Computed substitutions at an antibody interface with a DUF4242 domain-containing protein

The target is a DUF4242 domain-containing protein from Halodesulfurarchaeum.

Target sequence: MVLATQHVPGELLMARIITMRYSETGRLPDATQEQLEELQANVVETVSNYDDVEFKGTFANDEGMGICEWEAPDVATVEQIYEESGAAEMAPSDEIIEVQQVLPLE

Starting design, an antibody Fv with each chain numbered sequentially: VH: EVKLEESGGGLVQAGGSMKLSCVASGFKFSNYFMNWVRQSPEKGLEWVAEIESKFFNYATHYAESVKGRFSISRDDSRSTVYLQMNNLRAEDTGIYYCTRDHRQGGIRLDYWGQGTSVTVSS VL: DIVLTQSPASLAVSPGQRATISCRPSESVTDGRLSYLNWFQQKPGQPPKLLIYAASRLYSGVPARFTGSGSGTDFSLNIHPMEEDDIAMYFCQQSKGNTYTFGGGTKLEIK

Here is the predicted structure of the unmutated complex.
């Protein structure tokens, strides 16, 4: 159960956004170190143009299944970053969803 | 605005050769896989070839019906994809479309050109 | 190659009513929650236009009266309410693996 908190005027409105990677196309590809460096560089450069986005990381198992974690205003912002950085094609994912912390409580 | 404009089609004798071009604009071409799909009344829509982006070292894939006869290539500096067609057969007659492969979220082939007509006479 | 069987080959529907088109792949095109099954509309003299991707996701700019459903080897496209602007050929397409194949198409007409 998630309770809405009171909005404080003037704060940046950020949400936790998760990209999901489970299908053959959406799993992190078998990438060389050079490819991972290029992908990361593109994402970092793109994110630097946004005041309200933080890339928290990509976490995947040996088969490339996993997630990317973001703080951003909404799903659409993360979709735009994927497009602008080229990540939409270099490391396409399956879904991008907004999530809320359920546990731990607080 | 995303645009794809094919050219190079026409009438050709069986056994002949032809090279199609597709000029793209409105998106960062070098990031996208590009495809050729053809259409005829007899066979409907038929995928022909794919070329992957620079990131994937421009890997190519072909339908079995054209393998060894057709060659797909691209020039990212000109935002152009090509299809070299050799040893043409009557069965290759159709409208050839260039299409962009947007892969995120399971999207595929999201923009198509108007097509260029290829007629192979026997 | 995965063969896509569309039915019916031709369908006539009155304006305001529901049109339903079936696509049955010869093997599953689903991987986890993602189905590699797309729907295209093609009007005379025009290229195909993407309507639905991943079986049920509406492509940007496509009217909400188009809905897709299904998984595995059984998919459908539903158009409700039917409008005259929807007269076209409709194709399903699969993109699982390295090869892409298309259904034979369904011609949708006004009854």
């Amino acid at each position: 159960m998630v309770l809405a908190t009171q909005h404080v005027p003037g704060e940046l409105l950020m949400a936790r956004i998760i990209t999901m990677r489970y299908s053959e196309t959406g799993r992190l590809p078998d990438a060389t170190q050079e490819q991972l460096e290029e992908l990361q560089a593109n994402v970092v450069e793109t994110v630097s143009n946004y005041d309200d986005v933080e890339f928290k990381g990509t976490f995947a198992n040996d088969e490339g299944m996993g997630i990317c974690e973001w703080e951003a205003p909404d799903v659409a912002t993360v979709e735009q970053i994927y497009e602008e950085s080229g990540a939409a094609e270099m490391a396409p994912s399956d879904e991008i969803i907004e999530v809320q912390q359920v546990l731990p409580l607080e | 605005e995303v645009k794809l404009e094919e050219s190079g089609g026409g009438l050709v004798q069986a056994g002949g050769s032809m090279k199609l071009s597709c000029v793209a604009s409105g998106f960062k071409f070098s990031n996208y896989f590009m495809n050729w799909v053809r259409q005829s009344p007899e066979k409907g829509l038929e995928w022909v070839a794919e070329i992957e982006s620079k990131f994937f070292n421009y890997a190519t894939h072909y339908a079995e019906s054209v393998k060894g006869r057709f060659s797909i290539s691209r020039d990212d500096s000109r935002s152009t994809v090509y299809l070299q067609m050799n040893n043409l057969r009557a069965e290759d007659t159709g409208i050839y479309y260039c299409t962009r492969d947007h892969r995120q979220g399971g999207i595929r082939l999201d923009y198509w050109g108007q097509g260029t007509s290829v007629t192979v006479s026997s | 190659d995965i063969v896509l069987t569309q039915s019916p080959a031709s369908l006539a529907v009155s304006p305001g009513q529901r049109a339903t088109i079936s696509c049955r792949p010869s093997e599953s095109v689903t991987d986890g929650r993602l189905s590699y099954l797309n729907w295209f509309q093609q009007k005379p003299g025009q290229p195909p236009k993407l309507l639905i991707y991943a079986a049920s996701r509406l492509y940007s700019g496509v009217p909400a009266r188009f809905t897709g459903s299904g998984s595995g080897t059984d998919f459908s496209l539903n158009i409700h309410p039917m409008e005259e602007d929807d007269i076209a050929m409709y194709f399903c397409q699969q993109s699982k693996g390295n090869t892409y194949t298309f259904g034979g198409g369904t011609k949708l007409e006004i009854k």

All structures and binding changes given here are computed predictions; none has been measured.

1. The first variant has glycine in place of heavy-chain Tyr32 and methionine in place of heavy-chain Phe56. Computed binding goes down, and the starting design remains the best design so far. Tyr32 had hydrogen-bonded to target Glu83 and packed against target Glu89, while Phe56 had rested on target Met90. Neither new residue keeps a steady contact. Heavy-chain Arg103 also loses its hydrogen bonds to Glu89. Glycine has no side chain to replace what tyrosine offered, a likely part of the loss, though the two substitutions cannot be separated.

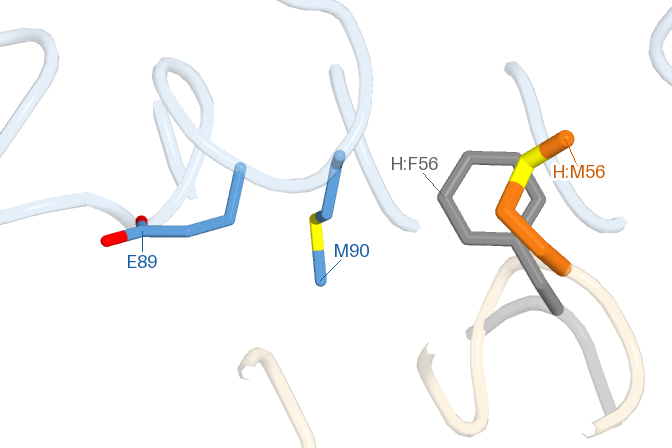
Methionine (orange) in place of heavy-chain Phe56 (gray), near target Glu89 and Met90 (blue). Only one of the repeated predictions is pictured each time, with dashes for its possible hydrogen bonds; a bond that most other predictions lack is treated as absent in the text.

2. This variant combines glutamate in place of heavy-chain Asn31, glycine in place of heavy-chain Arg103 and phenylalanine in place of light-chain Leu34. The modelled interaction gets much weaker, and nothing is carried forward. Before the change, Asn31 only brushed target Gly86, Glu89 and Met90, Arg103 hydrogen-bonded to Glu89 and packed on target Pro92, and Leu34 covered target Tyr22 and Ser23. The variant's complex is not predicted reliably, so its contacts cannot be compared. One plausible factor is repulsion between the new glutamate and acidic Glu89.

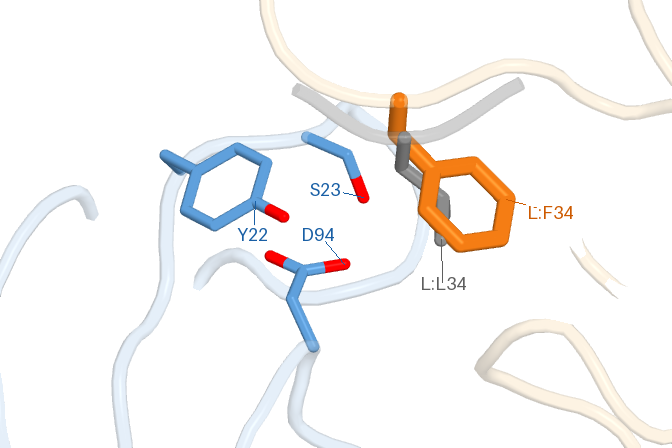
Phenylalanine in place of light-chain Leu34, laid onto the earlier design's pose, near target Tyr22, Ser23 and Asp94.

3. Here isoleucine stands in place of heavy-chain Phe55, phenylalanine in place of heavy-chain Asp101 and proline in place of heavy-chain Gly105. Computed binding drops sharply, leaving the starting design in the lead. Phe55 had packed on target Gln35, Glu38 and Met90, with a backbone hydrogen bond to Gln35. Gly105 had paired backbone to backbone with target Ser93, and Asp101 had only grazed Glu89. No dependable pose emerges for the variant. Isoleucine is smaller than phenylalanine and not aromatic, so it may fill the site less well, but the three changes are not isolated.

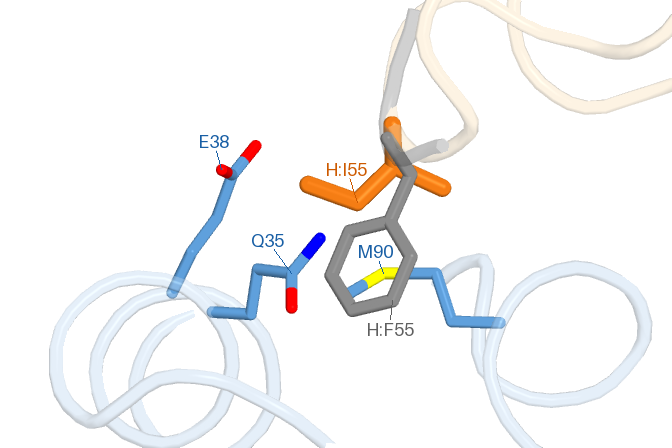
Isoleucine in place of heavy-chain Phe55, near target Gln35, Glu38 and Met90.

4. Lysine takes the place of both heavy-chain His102 and heavy-chain Gly105. Computed binding is essentially unchanged, and the starting design is kept. His102 had hydrogen-bonded to target Glu83; Lys102 forms salt bridges with Glu83 and Glu89. Lys105 adds a salt bridge with target Glu79 and retains the backbone pairing with Ser93. Elsewhere, the Arg103 backbone hydrogen bond to Glu89 and the packing of heavy-chain Gln104 on Ser93 disappear. Lysine's positive charge suits these glutamates, but such losses may offset the gain.

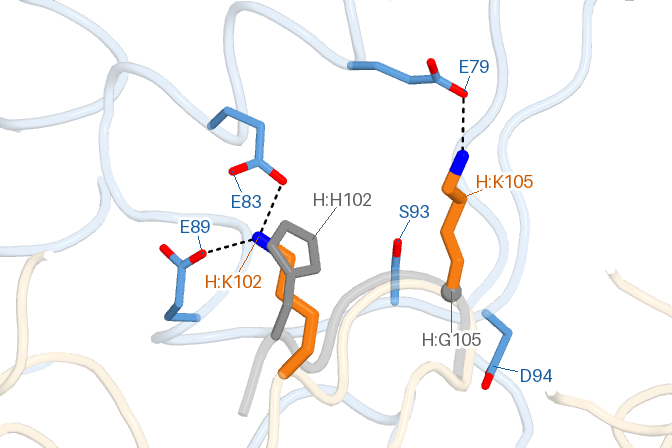
Lysine in place of heavy-chain His102 and Gly105, near target Glu79, Glu83, Glu89, Ser93 and Asp94.

5. In this variant leucine replaces heavy-chain Phe55, heavy-chain Phe56 and light-chain Arg33. The modelled interaction gets weaker, so none of the three is retained. Leu55 keeps the backbone hydrogen bond to Gln35 and the packing on Glu38 and Met90, but no longer packs on Gln35. Leu56 still rests on Met90. At light-chain position 33, packing on Tyr22 survives while the salt bridge with target Glu95 is lost. Uncharged leucine cannot replace that charge pair, which may contribute to the decline. Asn31 gains contacts with Glu83, Glu84 and Gly86, evidently without compensating.

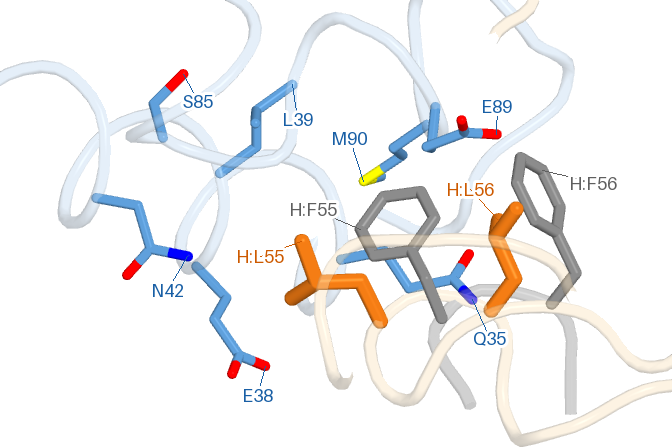
Leucine in place of heavy-chain Phe55 and Phe56, near target Gln35, Glu38, Leu39, Asn42, Ser85, Glu89 and Met90.

6. The next variant carries arginine in place of heavy-chain Asn31, leucine in place of heavy-chain Asp101 and phenylalanine in place of light-chain Arg57. Computed binding goes up; all three substitutions are carried forward in the new best design. Asn31 had made only slight contact, whereas the Arg31 side chain hydrogen-bonds to the backbone of target Glu84 and packs on Gly86. Leu101, like Asp101, merely grazes Glu89. Phe57 has no steady contact, giving up Arg57's salt bridge with Glu95 and hydrogen bond to the backbone of Asp94. A positive charge at position 31 plausibly suits this glutamate-rich surface, but the gain belongs to the combination.

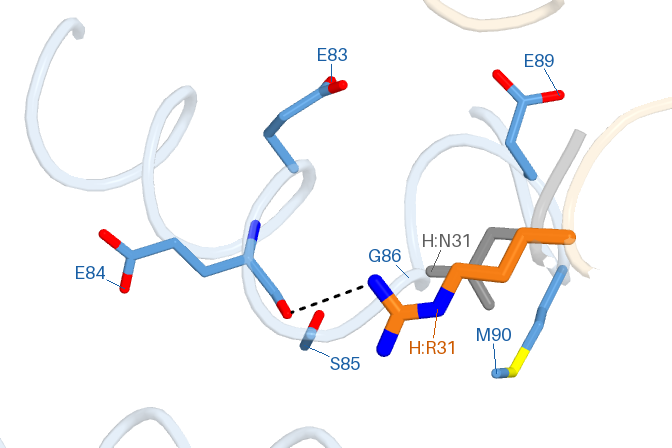
Arginine in place of heavy-chain Asn31, near target Glu83, Glu84, Ser85, Gly86, Glu89 and Met90.

7. Lysine in place of heavy-chain His102 returns, now with glutamate in place of heavy-chain Ile107. The modelled interaction gets stronger, and both substitutions join the best design so far. His102 had only weak contact with Glu83 and Glu89 in this background; Lys102 forms salt bridges with both. Glu107 keeps Ile107's packing on target Thr25 and adds a hydrogen bond to it. Gln104 gains a backbone pairing with target Ala88 but loses packing on Pro92. Opposite charges at position 102 offer a reasonable explanation, although the contribution of Glu107 is not isolated.

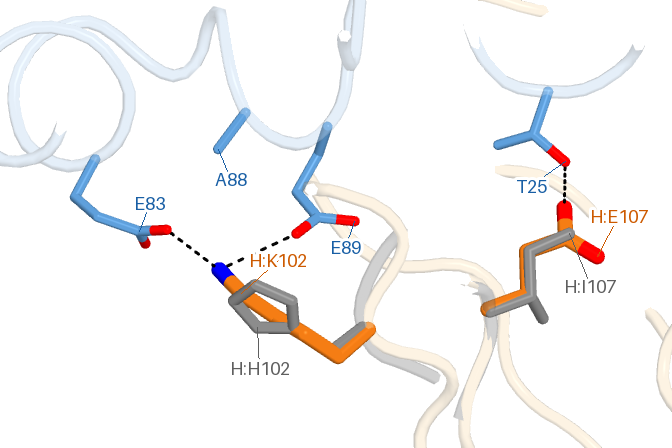
Lysine in place of heavy-chain His102 and glutamate in place of heavy-chain Ile107, near target Thr25, Glu83, Ala88 and Glu89.

8. This variant places leucine at heavy-chain Phe55, glycine at heavy-chain Lys102 and asparagine at heavy-chain Gly105. Computed binding falls steeply, and the best design so far stands. At stake are Phe55's contacts with Gln35, Glu38 and Met90, Lys102's salt bridges with Glu83 and Glu89, and Gly105's backbone pairing with Ser93. The new complex is too uncertain to show which survive. Glycine cannot supply lysine's charge, a probable handicap beside two glutamates, but the separate effects remain unknown.

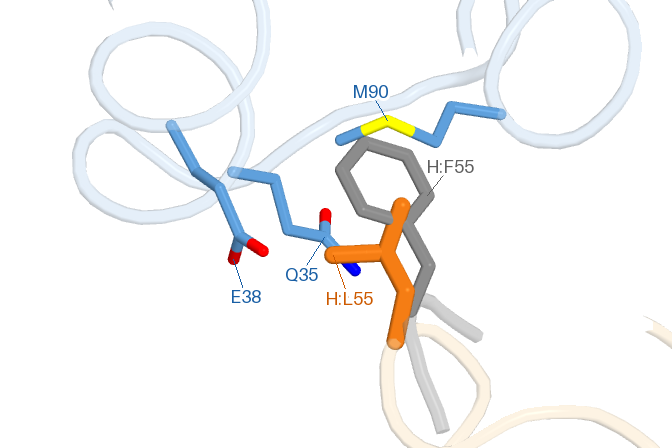
Leucine in place of heavy-chain Phe55, near target Gln35, Glu38 and Met90.

9. Leucine in place of heavy-chain Phe55 is now joined by phenylalanine in place of both light-chain Leu34 and light-chain Tyr36. The modelled interaction becomes far weaker, and the best design so far is unchanged. Leu55 shifts to target Pro29, Glu89 and Met90, losing its contacts with Gln35 and Glu38. Phe34 packs on Tyr22 and Asp94. Tyr36 had packed on and hydrogen-bonded to Ser23 and Thr25; Phe36 scarcely reaches them. Leucine's smaller, non-aromatic side chain may be a poorer fit at position 55, but the combination hides each share.

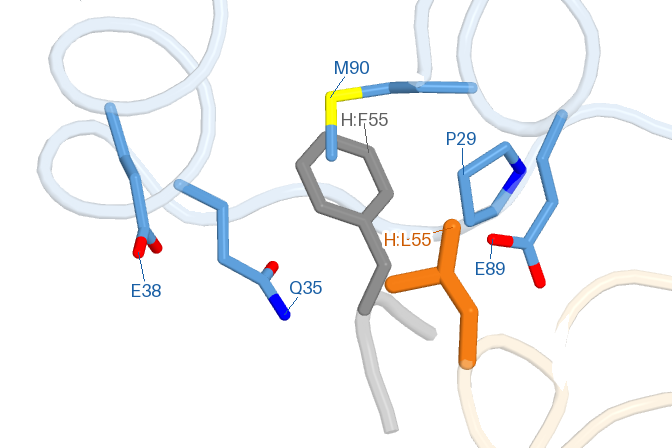
Leucine in place of heavy-chain Phe55, near target Pro29, Gln35, Glu38, Glu89 and Met90.

10. Tyrosine in place of heavy-chain Phe56, asparagine in place of heavy-chain Lys102 and methionine in place of light-chain Leu34 make up this variant. Computed binding is much reduced, so the previous best is retained. Tyr56 gains contacts with target Leu28 and Glu89 and keeps Pro29, but leaves Met90. Asn102 has no steady contact where Lys102 had two salt bridges, and Met34 packs on Asp94 instead of Tyr22. Phe55 also loses its backbone hydrogen bond to Gln35. Losing the positive charge at position 102 is a likely contributor, not a proven cause.

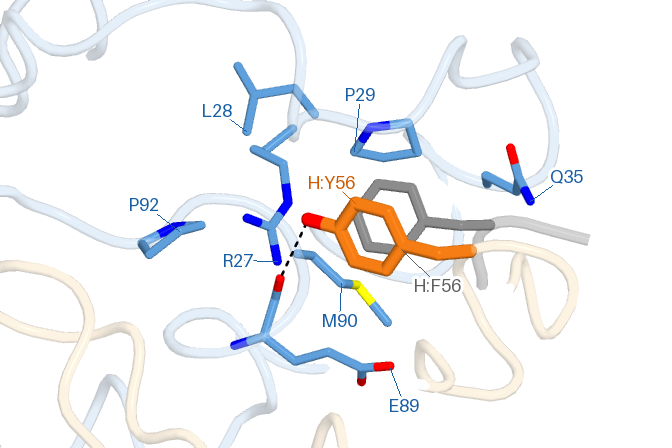
Tyrosine in place of heavy-chain Phe56, near target Arg27, Leu28, Pro29, Gln35, Glu89, Met90 and Pro92.

11. Three light-chain substitutions come together: isoleucine in place of Leu34, phenylalanine in place of Tyr36 and valine in place of Thr99. The modelled interaction improves, and all three enter the new best design. Ile34 keeps the packing on Tyr22, extends it to Asp94 and adds a backbone hydrogen bond to Tyr22. Phe36 gives up Tyr36's hydrogen bonds but still packs on Ser23 and Thr25. Position 99 has no steady contact before or after. The added contacts of Ile34 may outweigh the lost polar ones, though no variant tests this alone.

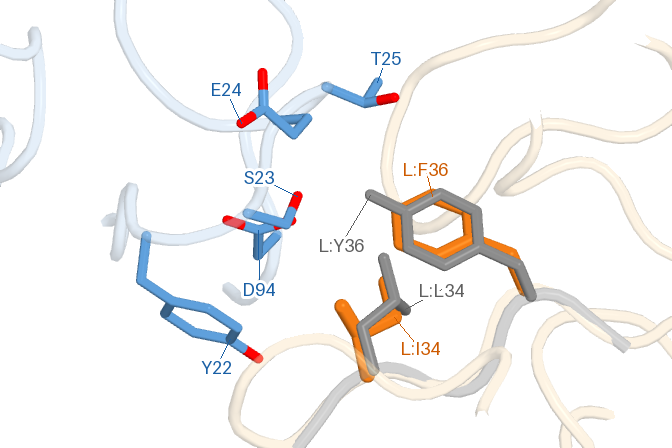
Isoleucine in place of light-chain Leu34 and phenylalanine in place of light-chain Tyr36, near target Tyr22, Ser23, Glu24, Thr25 and Asp94.

12. Arginine in place of heavy-chain Tyr32 is paired with lysine in place of light-chain Arg33. Computed binding declines, and neither substitution is adopted. Arg32 keeps the packing on Glu89 and adds a salt bridge with it. Lys33, however, only skims Tyr22 and Glu95, where Arg33 had packed on Glu95 and formed a salt bridge. Ile34 and Arg103 each lose a backbone hydrogen bond as well. Lysine has the same charge but a different shape, so charge alone may not satisfy position 33.

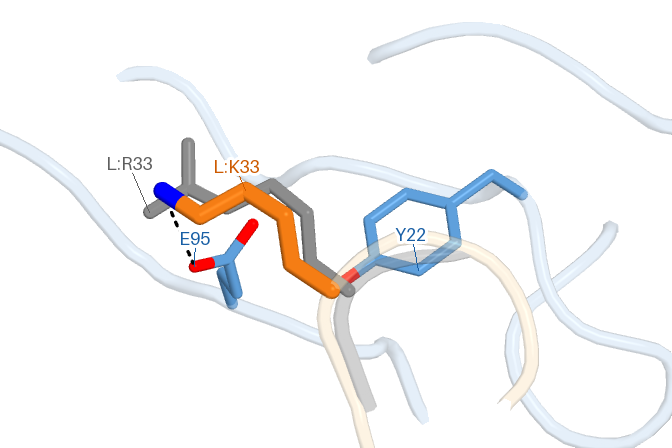
Lysine in place of light-chain Arg33, near target Tyr22 and Glu95.

13. Arginine replaces both heavy-chain Gln104 and heavy-chain Glu107. The modelled interaction weakens greatly, and the best design so far holds. Gln104 had packed on target Tyr82, Ala88, Pro92 and Ser93, with hydrogen bonds to Ala88 and Ser93. Arg104 exchanges all of this for a salt bridge with Glu79. Arg107 still packs on Thr25. One new charge pair probably does not repay the broad loss at position 104, although both substitutions are present.

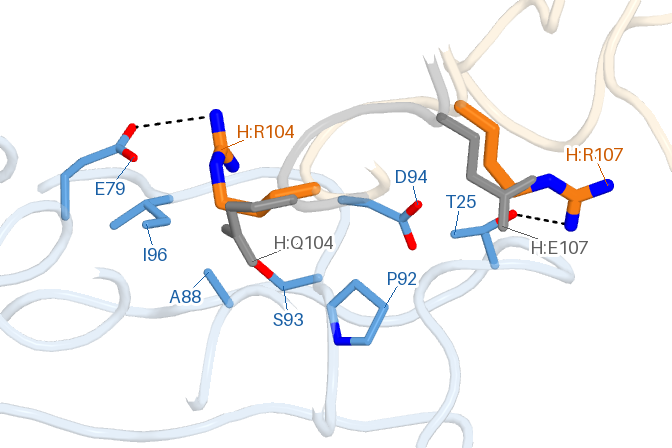
Arginine in place of heavy-chain Gln104 and Glu107, near target Thr25, Glu79, Ala88, Pro92, Ser93, Asp94 and Ile96.

14. Next come proline in place of heavy-chain Phe56, tyrosine in place of heavy-chain Arg103 and alanine in place of heavy-chain Gly105. Computed binding drops by a wide margin, and none is kept. Phe56 had packed on Pro29 and Met90, Arg103 had hydrogen-bonded to Glu89 and packed on Glu89 and Pro92, and Gly105 had paired with Ser93. The variant yields no trustworthy complex from which to trace these contacts. Proline is smaller than phenylalanine and may cover less surface, but blame cannot be assigned.

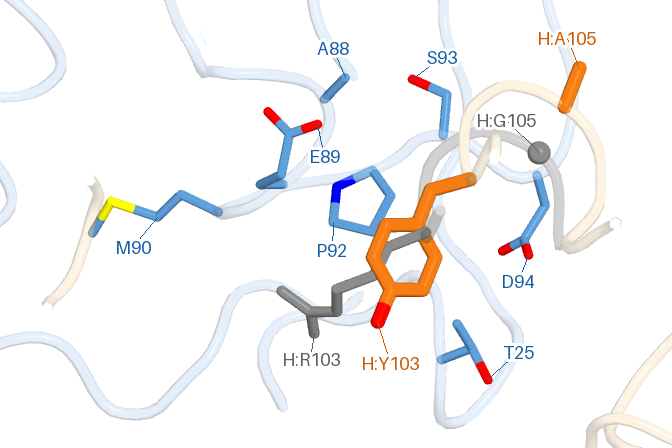
Tyrosine in place of heavy-chain Arg103 and alanine in place of heavy-chain Gly105, near target Thr25, Ala88, Glu89, Met90, Pro92, Ser93 and Asp94.

15. This variant has glycine in place of heavy-chain Arg31, threonine in place of heavy-chain Phe55 and tryptophan in place of light-chain Phe36. The modelled interaction is far weaker, and the best design so far remains. Gly31 loses the contacts with Glu84 and Gly86. Thr55 touches only Met90, without Phe55's contacts with Gln35 and Glu38. Trp36 still packs on Ser23 and Thr25. Lys102 also loses its salt bridge with Glu89. Two smaller side chains on the heavy chain plausibly leave the interface underfilled.

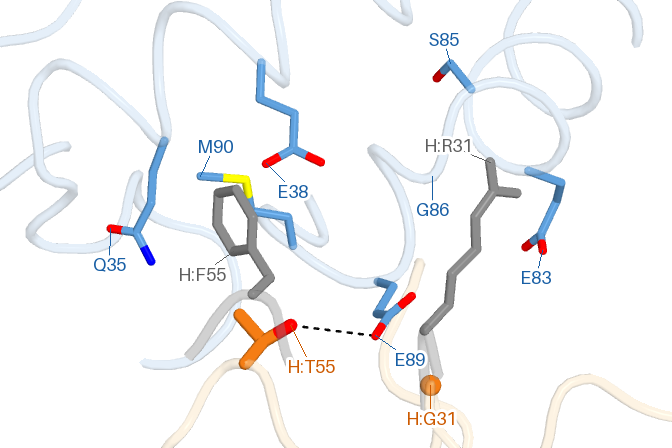
Glycine in place of heavy-chain Arg31 and threonine in place of heavy-chain Phe55, near target Gln35, Glu38, Glu83, Ser85, Gly86, Glu89 and Met90.

16. Tyrosine in place of heavy-chain Arg31, glutamate in place of heavy-chain Phe55 and isoleucine in place of light-chain Phe36 are combined here. Computed binding goes down markedly, so all three are set aside. The residues replaced had served Glu84 and Gly86, then Gln35, Glu38 and Met90, then Ser23 and Thr25. The pose is too unsure for a contact-by-contact account. A glutamate at position 55 would be expected to repel target Glu38, one possible factor among three changes.

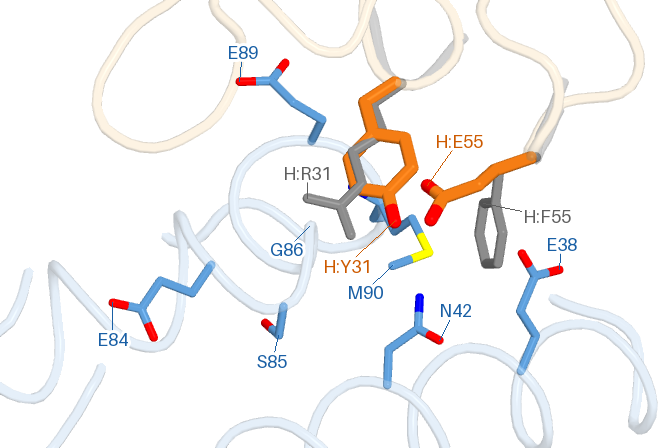
Tyrosine in place of heavy-chain Arg31 and glutamate in place of heavy-chain Phe55, laid onto the earlier design's pose, near target Glu38, Asn42, Glu84, Ser85, Gly86, Glu89 and Met90.

17. Methionine stands in place of heavy-chain Tyr32 and valine in place of heavy-chain Phe56. The modelled interaction gets weaker, and neither substitution is carried forward. Met32 maintains the packing on Glu89, but Val56 merely brushes Gln35, abandoning Pro29 and Met90. Arg31 loses its hydrogen bond to the backbone of Glu84, and Arg103 loses its backbone hydrogen bond to Glu89. Valine's smaller side chain may explain the reduced cover at position 56, without excluding an effect from position 32.

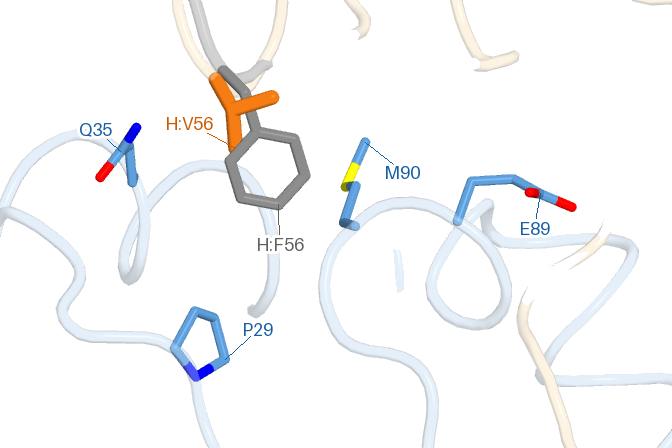
Valine in place of heavy-chain Phe56, near target Pro29, Gln35, Glu89 and Met90.

The overall best is the design formed in variant 11, carrying the substitutions from variants 6, 7 and 11. Its computed binding is far stronger than that of the starting design.

Final design: VH: EVKLEESGGGLVQAGGSMKLSCVASGFKFSRYFMNWVRQSPEKGLEWVAEIESKFFNYATHYAESVKGRFSISRDDSRSTVYLQMNNLRAEDTGIYYCTRLKRQGGERLDYWGQGTSVTVSS VL: DIVLTQSPASLAVSPGQRATISCRPSESVTDGRISFLNWFQQKPGQPPKLLIYAASFLYSGVPARFTGSGSGTDFSLNIHPMEEDDIAMYFCQQSKGNVYTFGGGTKLEIK

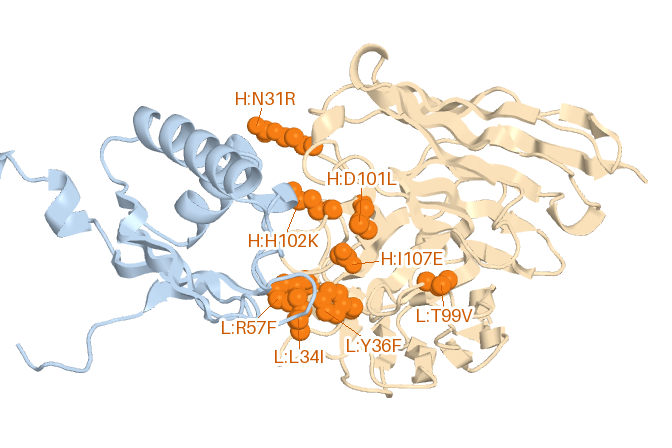
The whole final complex, with the target in pale blue, the binder in pale orange and the side chains that differ from the start as orange spheres.

The predictions favor a binder that meets this target's acidic surface with well-placed positive charge and its less polar patches with aromatic side chains. On the heavy chain, arginine at position 31 and lysine at 102 suit the region of Glu83, Glu84 and Glu89, though Lys102 brought no gain when first paired with Lys105. Phenylalanine is favored at 55 and 56, facing Gln35, Glu38, Met90 and Pro29; every replacement tried there fared worse, always in company. Tyr32, Arg103 and Gln104 are also best kept, and Gly105 is the safest choice at its position, where lysine was merely neutral. Glutamate at 107 is compatible with Thr25.

On the light chain, Arg33 is preferred opposite Glu95, and both leucine and lysine there accompanied weaker predictions. Isoleucine at 34 appears in the best design, whereas phenylalanine and methionine appeared only in much weaker combinations. Position 36 accepts phenylalanine beside Ser23 and Thr25, at least alongside Ile34, and Arg57 seems dispensable. What to avoid is negative charge facing the glutamates, small side chains at 55 and 56, and trading Gln104's many contacts for a single salt bridge. Because every variant combined substitutions, these remain predicted preferences rather than proven single-residue effects.